User: The target is an alpha/beta hydrolase family protein from Actinocorallia.

Target sequence: MTPGTLVLLGAPLPGGLADELRTQGLHVVVPQPTDDPATGARYIAGSSLAIAAAAPEAPLVLVGHGCAGPLLPSLAGAQKAAHRLVGGYVFLDADLPAHGGDWPDAPCAFLATSPDDVRLKAARARAWETAHTAPENLSETLSKLIAQL

Starting minibinder: GLDAALEREAERLGRAIREGNEEVFERLERDVRPSFDPIVDYLKRRGKSEAEARDEINDAFIAALRDFGRRLASQ

The predicted pose of the binder on its target:
């Protein structure tokens, strides 16, 4: 798919990733709330305000790095309540959220920076798109994976 | 209750923001109200009661609005 906007979530994010994706022609929003993903609800609230302030074009693709991964379903719920379509999810070196109920409601993918990441098997078992890449190829691999959603 | 406190804080910050960034403020008001319930559901799935979840989300949004207002004031 071709997203309207990529939203990159996590603290920290891989260095240079947002700028590299923008160089490839993608619209990227990086919410940077004061709280980190471990705060849960505070991170979701702060990120939702930052996304609203950016006025992103839908559909959104939410990319969750590290411990932001389990928060993506709830953050997506907040975006859909604000009438923004969420068209896909990418879990980048991230824990996977609970699966079931009304989520997932769009295609999901898992991207690892190590071929040995044990979560790759879990993602494949869910029939998600999966990939692994060296860190220097991260933005290009991520962009290709998003196009395949 | 705490919903009233959230509304008062949003209105206070909104007056300052509206004078300089009316479109941004209107977007924030539009998004915060409907976003409330999905985040309450997140906390209820983690074992919070409805009252506990609403209190926590009120505090989270008040803190987020204060942080956002501080960043605008520093520009």
């Amino acid at each position: 798919m071709t997203p309207g906007t990529l939203v990159l979530l996590g603290a920290p994010l891989p260095g240079g990733l947002a700028d590299e994706l923008r160089t490839q022609g993608l619209h990227v929003v990086v919410p940077q709330p004061t709280d980190d993903p471990a705060t849960g609800a505070r991170y979701i609230a702060g990120s939702s305000l930052a996304i609203a302030a950016a006025a992103p074009e839908a559909p959104l693709v939410l990319v969750g790095h590290g411990c932001a991964g389990p928060l993506l379903p709830s953050l997506a719920g907040a975006q859909k309540a604000a009438h923004r379509l969420v068209g896909g999810y990418v879990f980048l070196d991230a824990d996977l959220p609970a699966h079931g109920g009304d989520w997932p409601d769009a295609p999901c993918a898992f991207l690892a920076t190590s071929p040995d990441d044990v979560r790759l098997k879990a993602a494949r078992a869910r029939a998600w798109e999966t990939a692994h890449t060296a860190p220097e190829n991260l933005s290009e691999t991520l962009s290709k994976l998003i196009a395949q959603l | 209750g705490l919903d009233a406190a959230l509304e008062r804080e949003a209105e206070r910050l909104g007056r300052a923001i509206r004078e300089g960034n009316e479109e941004v403020f209107e977007r924030l008001e539009r998004d915060v109200r409907p976003s409330f319930d999905p985040i309450v559901d997140y906390l209820k799935r983690r074992g919070k009661s409805e009252a506990e979840a609403r209190d926590e989300i009120n505090d989270a949004f008040i803190a987020a609005l204060r942080d956002f207002g501080r960043r605008l004031a520093s520009q």

Advisor: All structures and binding outcomes here are computed predictions, with no measurements behind them.

User: Where does the candidate with binder substitutions F61Y and F68P land relative to the start?

Advisor: Far below it in predicted binding. Binder Phe61 rests against target Ala45 and Leu49, and binder Phe68 against target Ala53, but the candidate has no reliable placement. Proline may disrupt helix 3, and tyrosine's hydroxyl may suit this nonpolar patch poorly.

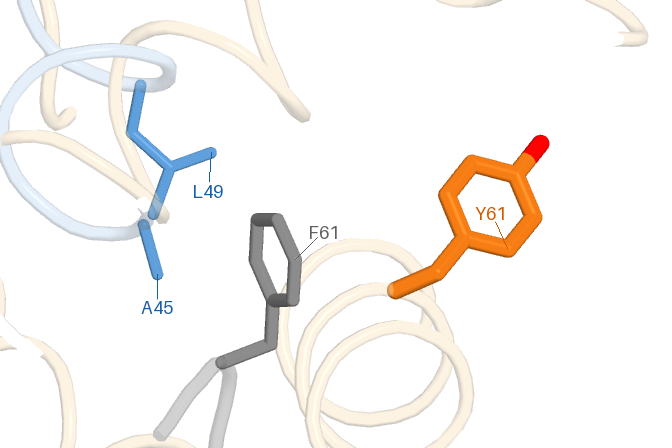
F61Y, overlaid on the earlier pose, with the old side chain gray, the new one orange, and target Ala45 and Leu49 blue. The close-ups each come from a single predicted structure, whose polar contacts are dashed; the text follows the consensus of the predictions, so the two can differ.

User: Rate S35L, E56R and D59N together as positive, negative or null for affinity.

Advisor: Strongly negative, most likely. Binder Ser35 hydrogen-bonds to the backbone of target Ala78, while binder Glu56 and Asp59 only graze the target. No dependable complex emerges afterwards. Leucine may be too bulky here, though its effect is not isolated.

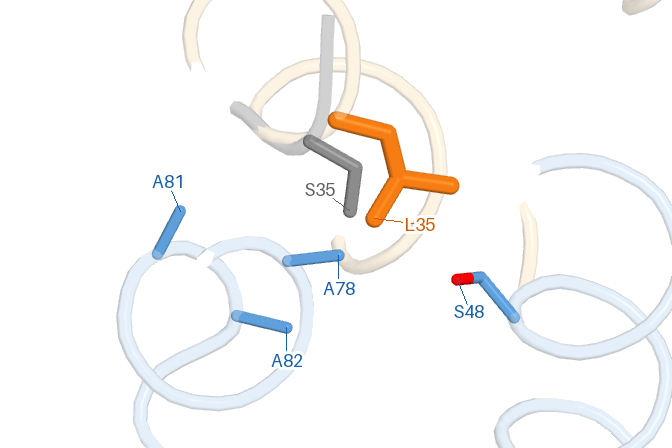
S35L with target Ser48, Ala78, Ala81 and Ala82.

User: Compared with the running best, does the V24L, R27L and L28I version bind better?

Advisor: No, predicted binding is on a par. Binder Arg27 hydrogen-bonds to the backbone of target Ala52 and Ala53; Leu27 instead lies against both and target Leu49. Binder positions 24 and 28 are left without steady contact, so Leu27 may be compensating.

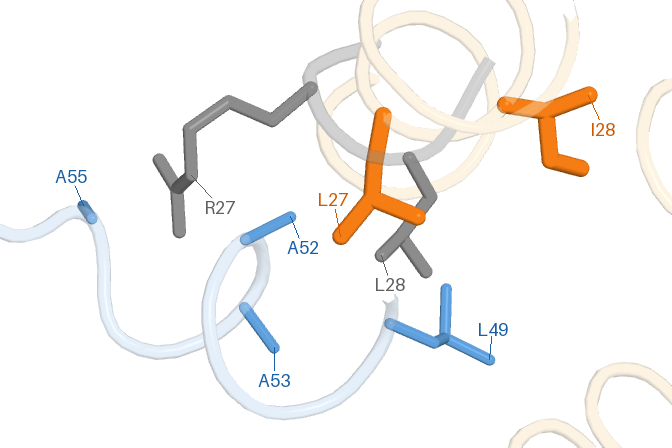
R27L and L28I with target Leu49, Ala52, Ala53 and Ala55.

User: Would you expect S35A to destabilise the complex?

Advisor: No, stability likely stays the same. Binder Ala35 still touches target Ala78 without serine's hydrogen bond, suggesting that bond adds little. The start remains the running best.

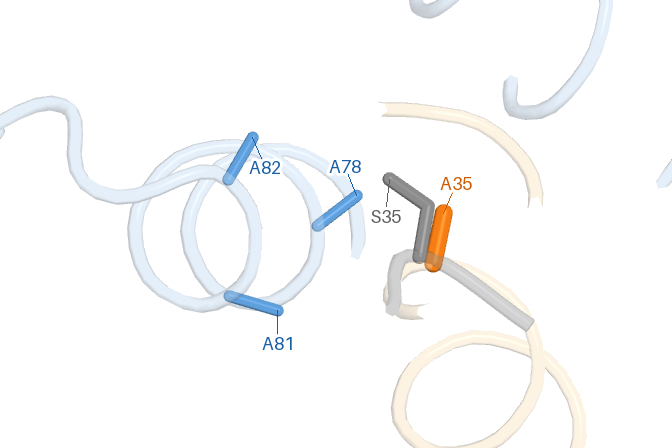
S35A with target Ala78, Ala81 and Ala82.

User: Is this binder improved by L28I alone?

Advisor: It appears so in the predictions, and this becomes the running best. Binder Ile28 keeps leucine's contacts with target Leu49 and Ala53 but loses Ala52. The contacts do not explain the gain.

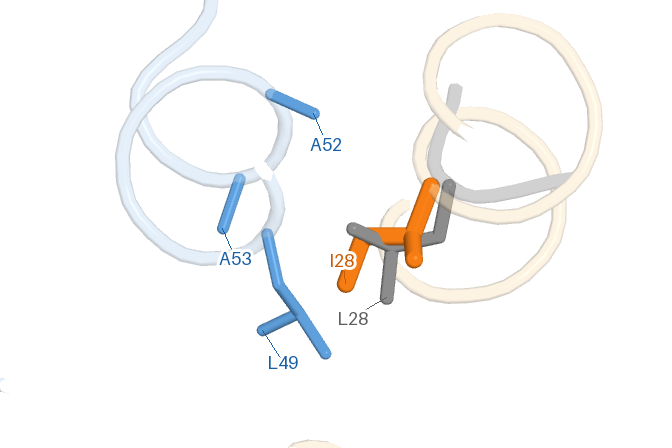
L28I with target Leu49, Ala52 and Ala53.

User: With F61E and L65V, would the binder hold the target more firmly?

Advisor: No, it is predicted to hold far less firmly. Binder Phe61 and Leu65 cover target Ala45 and Leu49, whereas the candidate's position is uncertain. A carboxylate and a shorter side chain probably cover this hydrophobic surface badly.

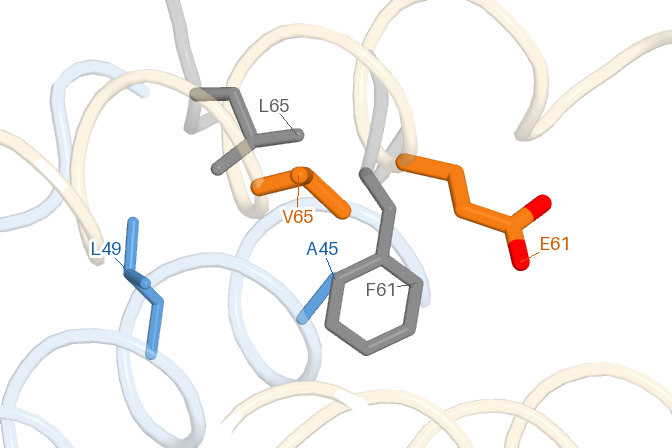
F61E and L65V with target Ala45 and Leu49.

User: Where does the I39V, A63I and F68M candidate land relative to the running best?

Advisor: Far below it, with no trustworthy predicted arrangement. Beforehand, binder Ile39 meets target Ala41 and Ile44, binder Ala63 brushes target Arg42, and binder Phe68 covers target Leu49 and Ala53. Trimming the isoleucine and removing the ring may loosen two patches at once.

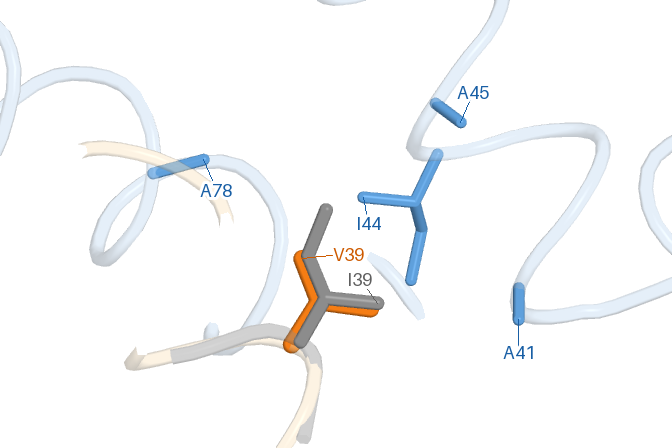
I39V with target Ala41, Ile44, Ala45 and Ala78.

User: Is I39L with E56Y positive, negative or null for affinity?

Advisor: Strongly negative, by prediction. Binder Ile39 and, marginally, Glu56 both touch target Ala41, and their replacements leave the docking unresolved. Leucine's different branching or tyrosine's bulk could spoil the fit.

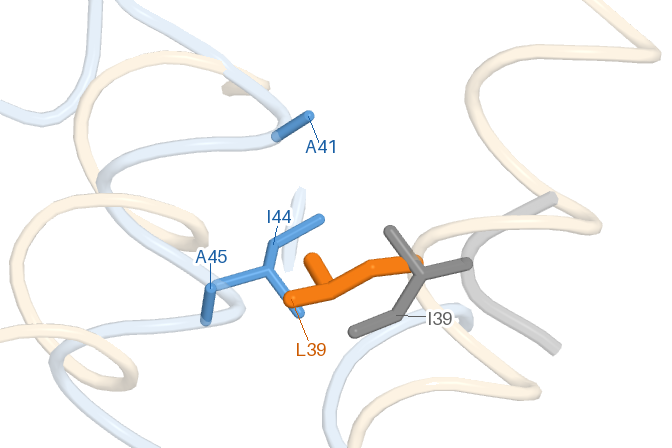
I39L, overlaid on the earlier pose, with target Ala41, Ile44 and Ala45.

User: Does the R27Q, E56V and F61W version bind better than the running best?

Advisor: No, modelled binding declines sharply, and no clear binding mode remains. Glutamine may not reach the target backbone at Ala52 and Ala53 as binder Arg27 does, and tryptophan may crowd target Ala45. Valine also tends to weaken helices, so the cause is open.

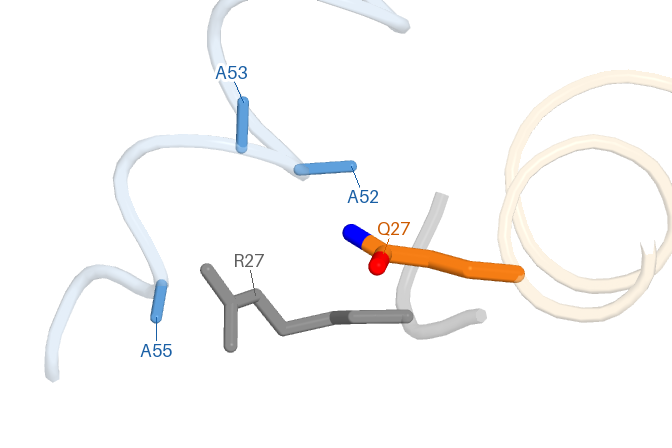
R27Q with target Ala52, Ala53 and Ala55.

User: Would you expect D67L to destabilise the complex?

Advisor: Yes, it is likely much destabilised. Binder Asp67 hydrogen-bonds to target Thr34 while sitting near the like charge of target Asp35. Leucine removes that charge, yet the candidate cannot be placed reliably. The polar contact plausibly outweighs any repulsion.

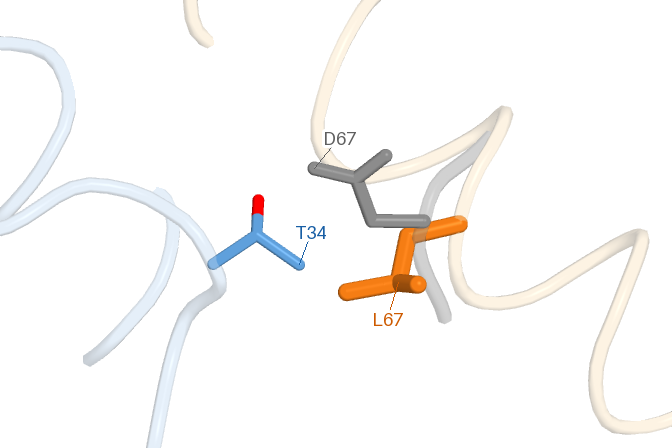
D67L with target Thr34.

User: Is this binder improved by P34D and I39R?

Advisor: It appears not; predicted binding worsens greatly. Binder Pro34 leans on target Ala81, and binder Ile39 on target Ala41 and Ile44. The new contacts are uncertain, but burying charges at these nonpolar sites is probably costly.

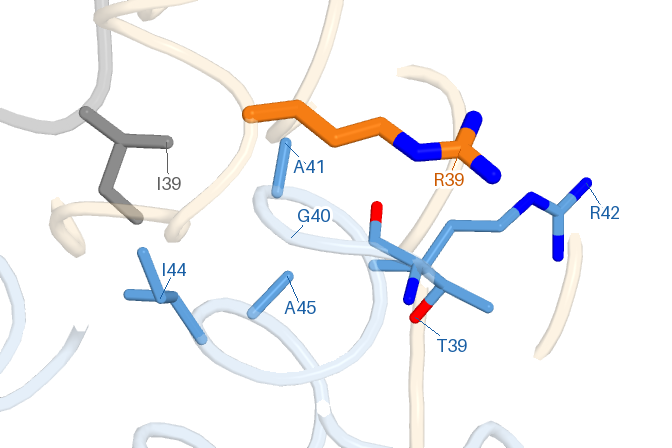
I39R, overlaid on the earlier pose, with target residues including Ala41, Arg42, Ile44 and Ala45.

User: Would Y42V make the binder hold on more firmly?

Advisor: No, far less firmly, the predictions say. Binder Tyr42 spans target Gly40, Ala41, Ile44, Leu71 and Ser74, and valine yields no convincing complex. It is presumably too short to bridge the surface that the ring covers.

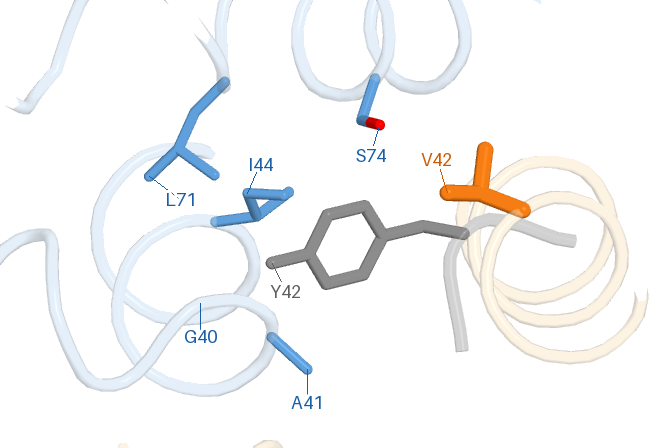
Y42V with target Gly40, Ala41, Ile44, Leu71 and Ser74.

User: Where does the L43G, E56R and A64F candidate land?

Advisor: Far below the running best, without a settled predicted position. Binder Leu43 and, faintly, Glu56 touch target Ala41, while binder Ala64 skims target Ala45, Gly46 and Leu49. Glycine removes a side chain and may weaken helix 2, and phenylalanine may lack room.

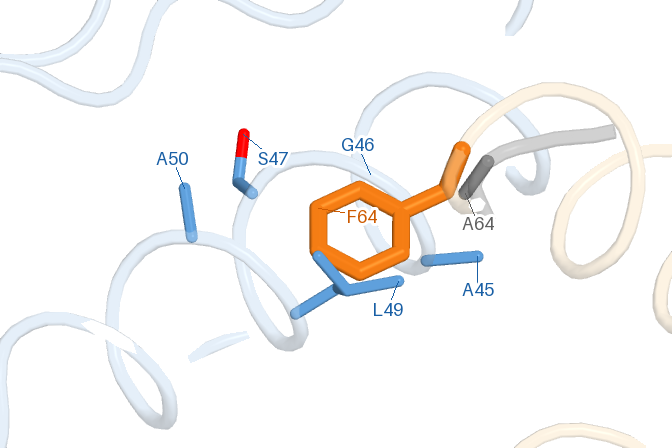
A64F, overlaid on the earlier pose, with target residues including Ala45, Gly46 and Leu49.

User: Rate A16L, K44R and A63D together for affinity.

Advisor: Strongly positive, by prediction, and all three join Ile28 in the running best. Where binder Ala63 only grazes target Arg42, Asp63 forms a salt bridge with it. Binder Ile39 also gains contact with target Ala45. Binder positions 16 and 44 make no steady target contact before or after, so the charge pair is a plausible explanation, though no candidate isolates it.

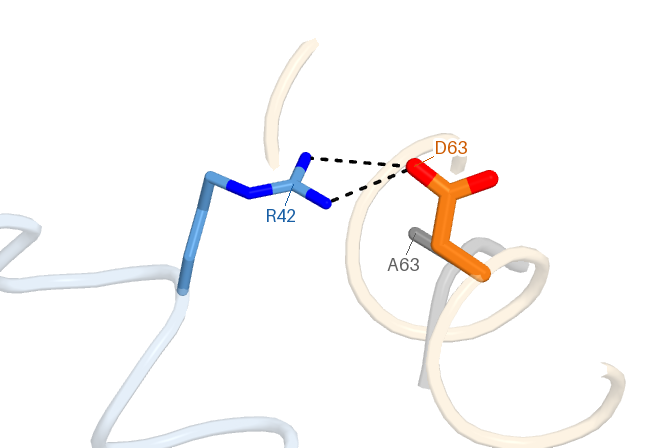
A63D with target Arg42.

User: Does the I17E and S35A version bind better than the running best?

Advisor: Yes, predicted binding improves, and both substitutions are kept. Binder Ala35 again gives up the hydrogen bond to target Ala78 while staying against it, and binder position 17, in a loop, has no steady target contact either way. Since S35A alone is neutral in the starting design, these contacts leave the gain unexplained.

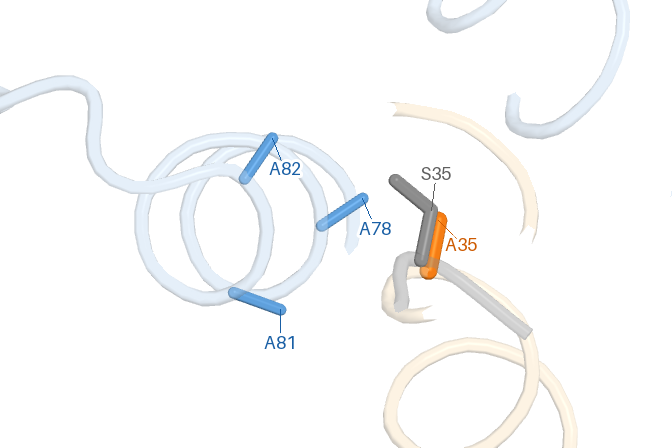
S35A with target Ala78, Ala81 and Ala82.

User: Would you expect R45F and F61W to destabilise the complex?

Advisor: Yes, likely severely, and the modelled geometry becomes unreliable. Phenylalanine cannot reproduce binder Arg45's hydrogen bond to target Ser74, and tryptophan may be too large where binder Phe61 meets target Ala45. Either could be responsible.

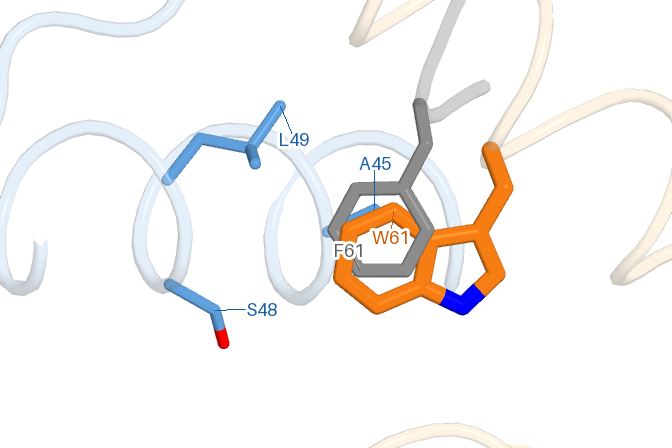
F61W with target Ala45, Ser48 and Leu49.

User: Is this binder improved by I39L alone?

Advisor: It appears not; computed binding is far worse. Binder Ile39 touches target Ala41, Ile44 and Ala45, but Leu39 keeps only Ile44. Binder Val32, Pro38 and Tyr42 also lose contact with target Leu49, Ala78 and Gly40, respectively. As the two side chains are the same size, isoleucine's shape seems to help seat the whole helix.

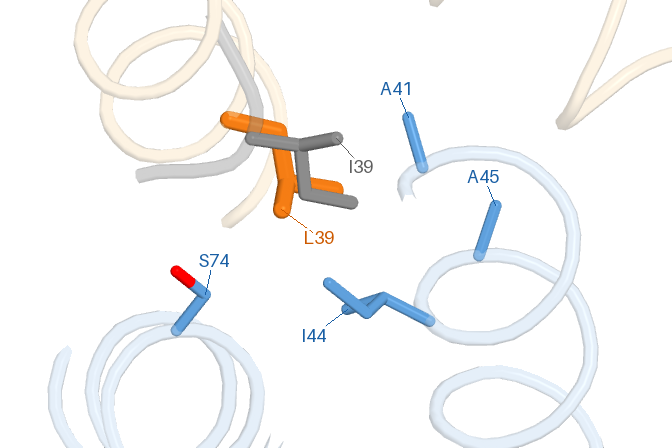
I39L with target Ala41, Ile44, Ala45 and Ser74.

User: Which design is best overall?

Advisor: The one carrying A16L, I17E, L28I, S35A, K44R and A63D, which is predicted to bind far better than the start.

Final sequence: GLDAALEREAERLGRLEREGNEEVFERIERDVRPAFDPIVDYLRRRGKSEAEARDEINDAFIDALRDFGRRLASQ

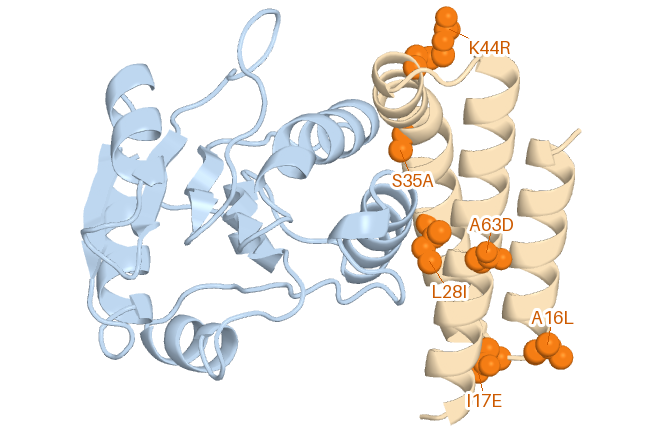
The final complex, with the target pale blue, the binder pale orange and the side chains that differ from the start as orange spheres.

User: What does this target want from a binder?

Advisor: The predictions favor closely fitted nonpolar side chains against its alanine-rich helices. Single substitutions support isoleucine over leucine at binder positions 28 and 39, and tyrosine's broad ring at 42. Binder Phe61, Leu65 and Phe68 cover target Ala45, Leu49 and Ala53, though they are only changed alongside other residues. A small side chain suits binder position 35.

Around that core, they favor polar partners: binder Asp67 for target Thr34 and, probably, binder Asp63 for target Arg42. The final model also pairs binder Asp31 with target Arg84, and binder Arg45 with target Ser74.

They disfavor shrinking binder position 42 or making 67 hydrophobic. On the weaker evidence of combined substitutions, they also argue against charges at binder positions 39 and 61, extra bulk at 35, 61 and 64, and new proline or glycine within the contacting helices.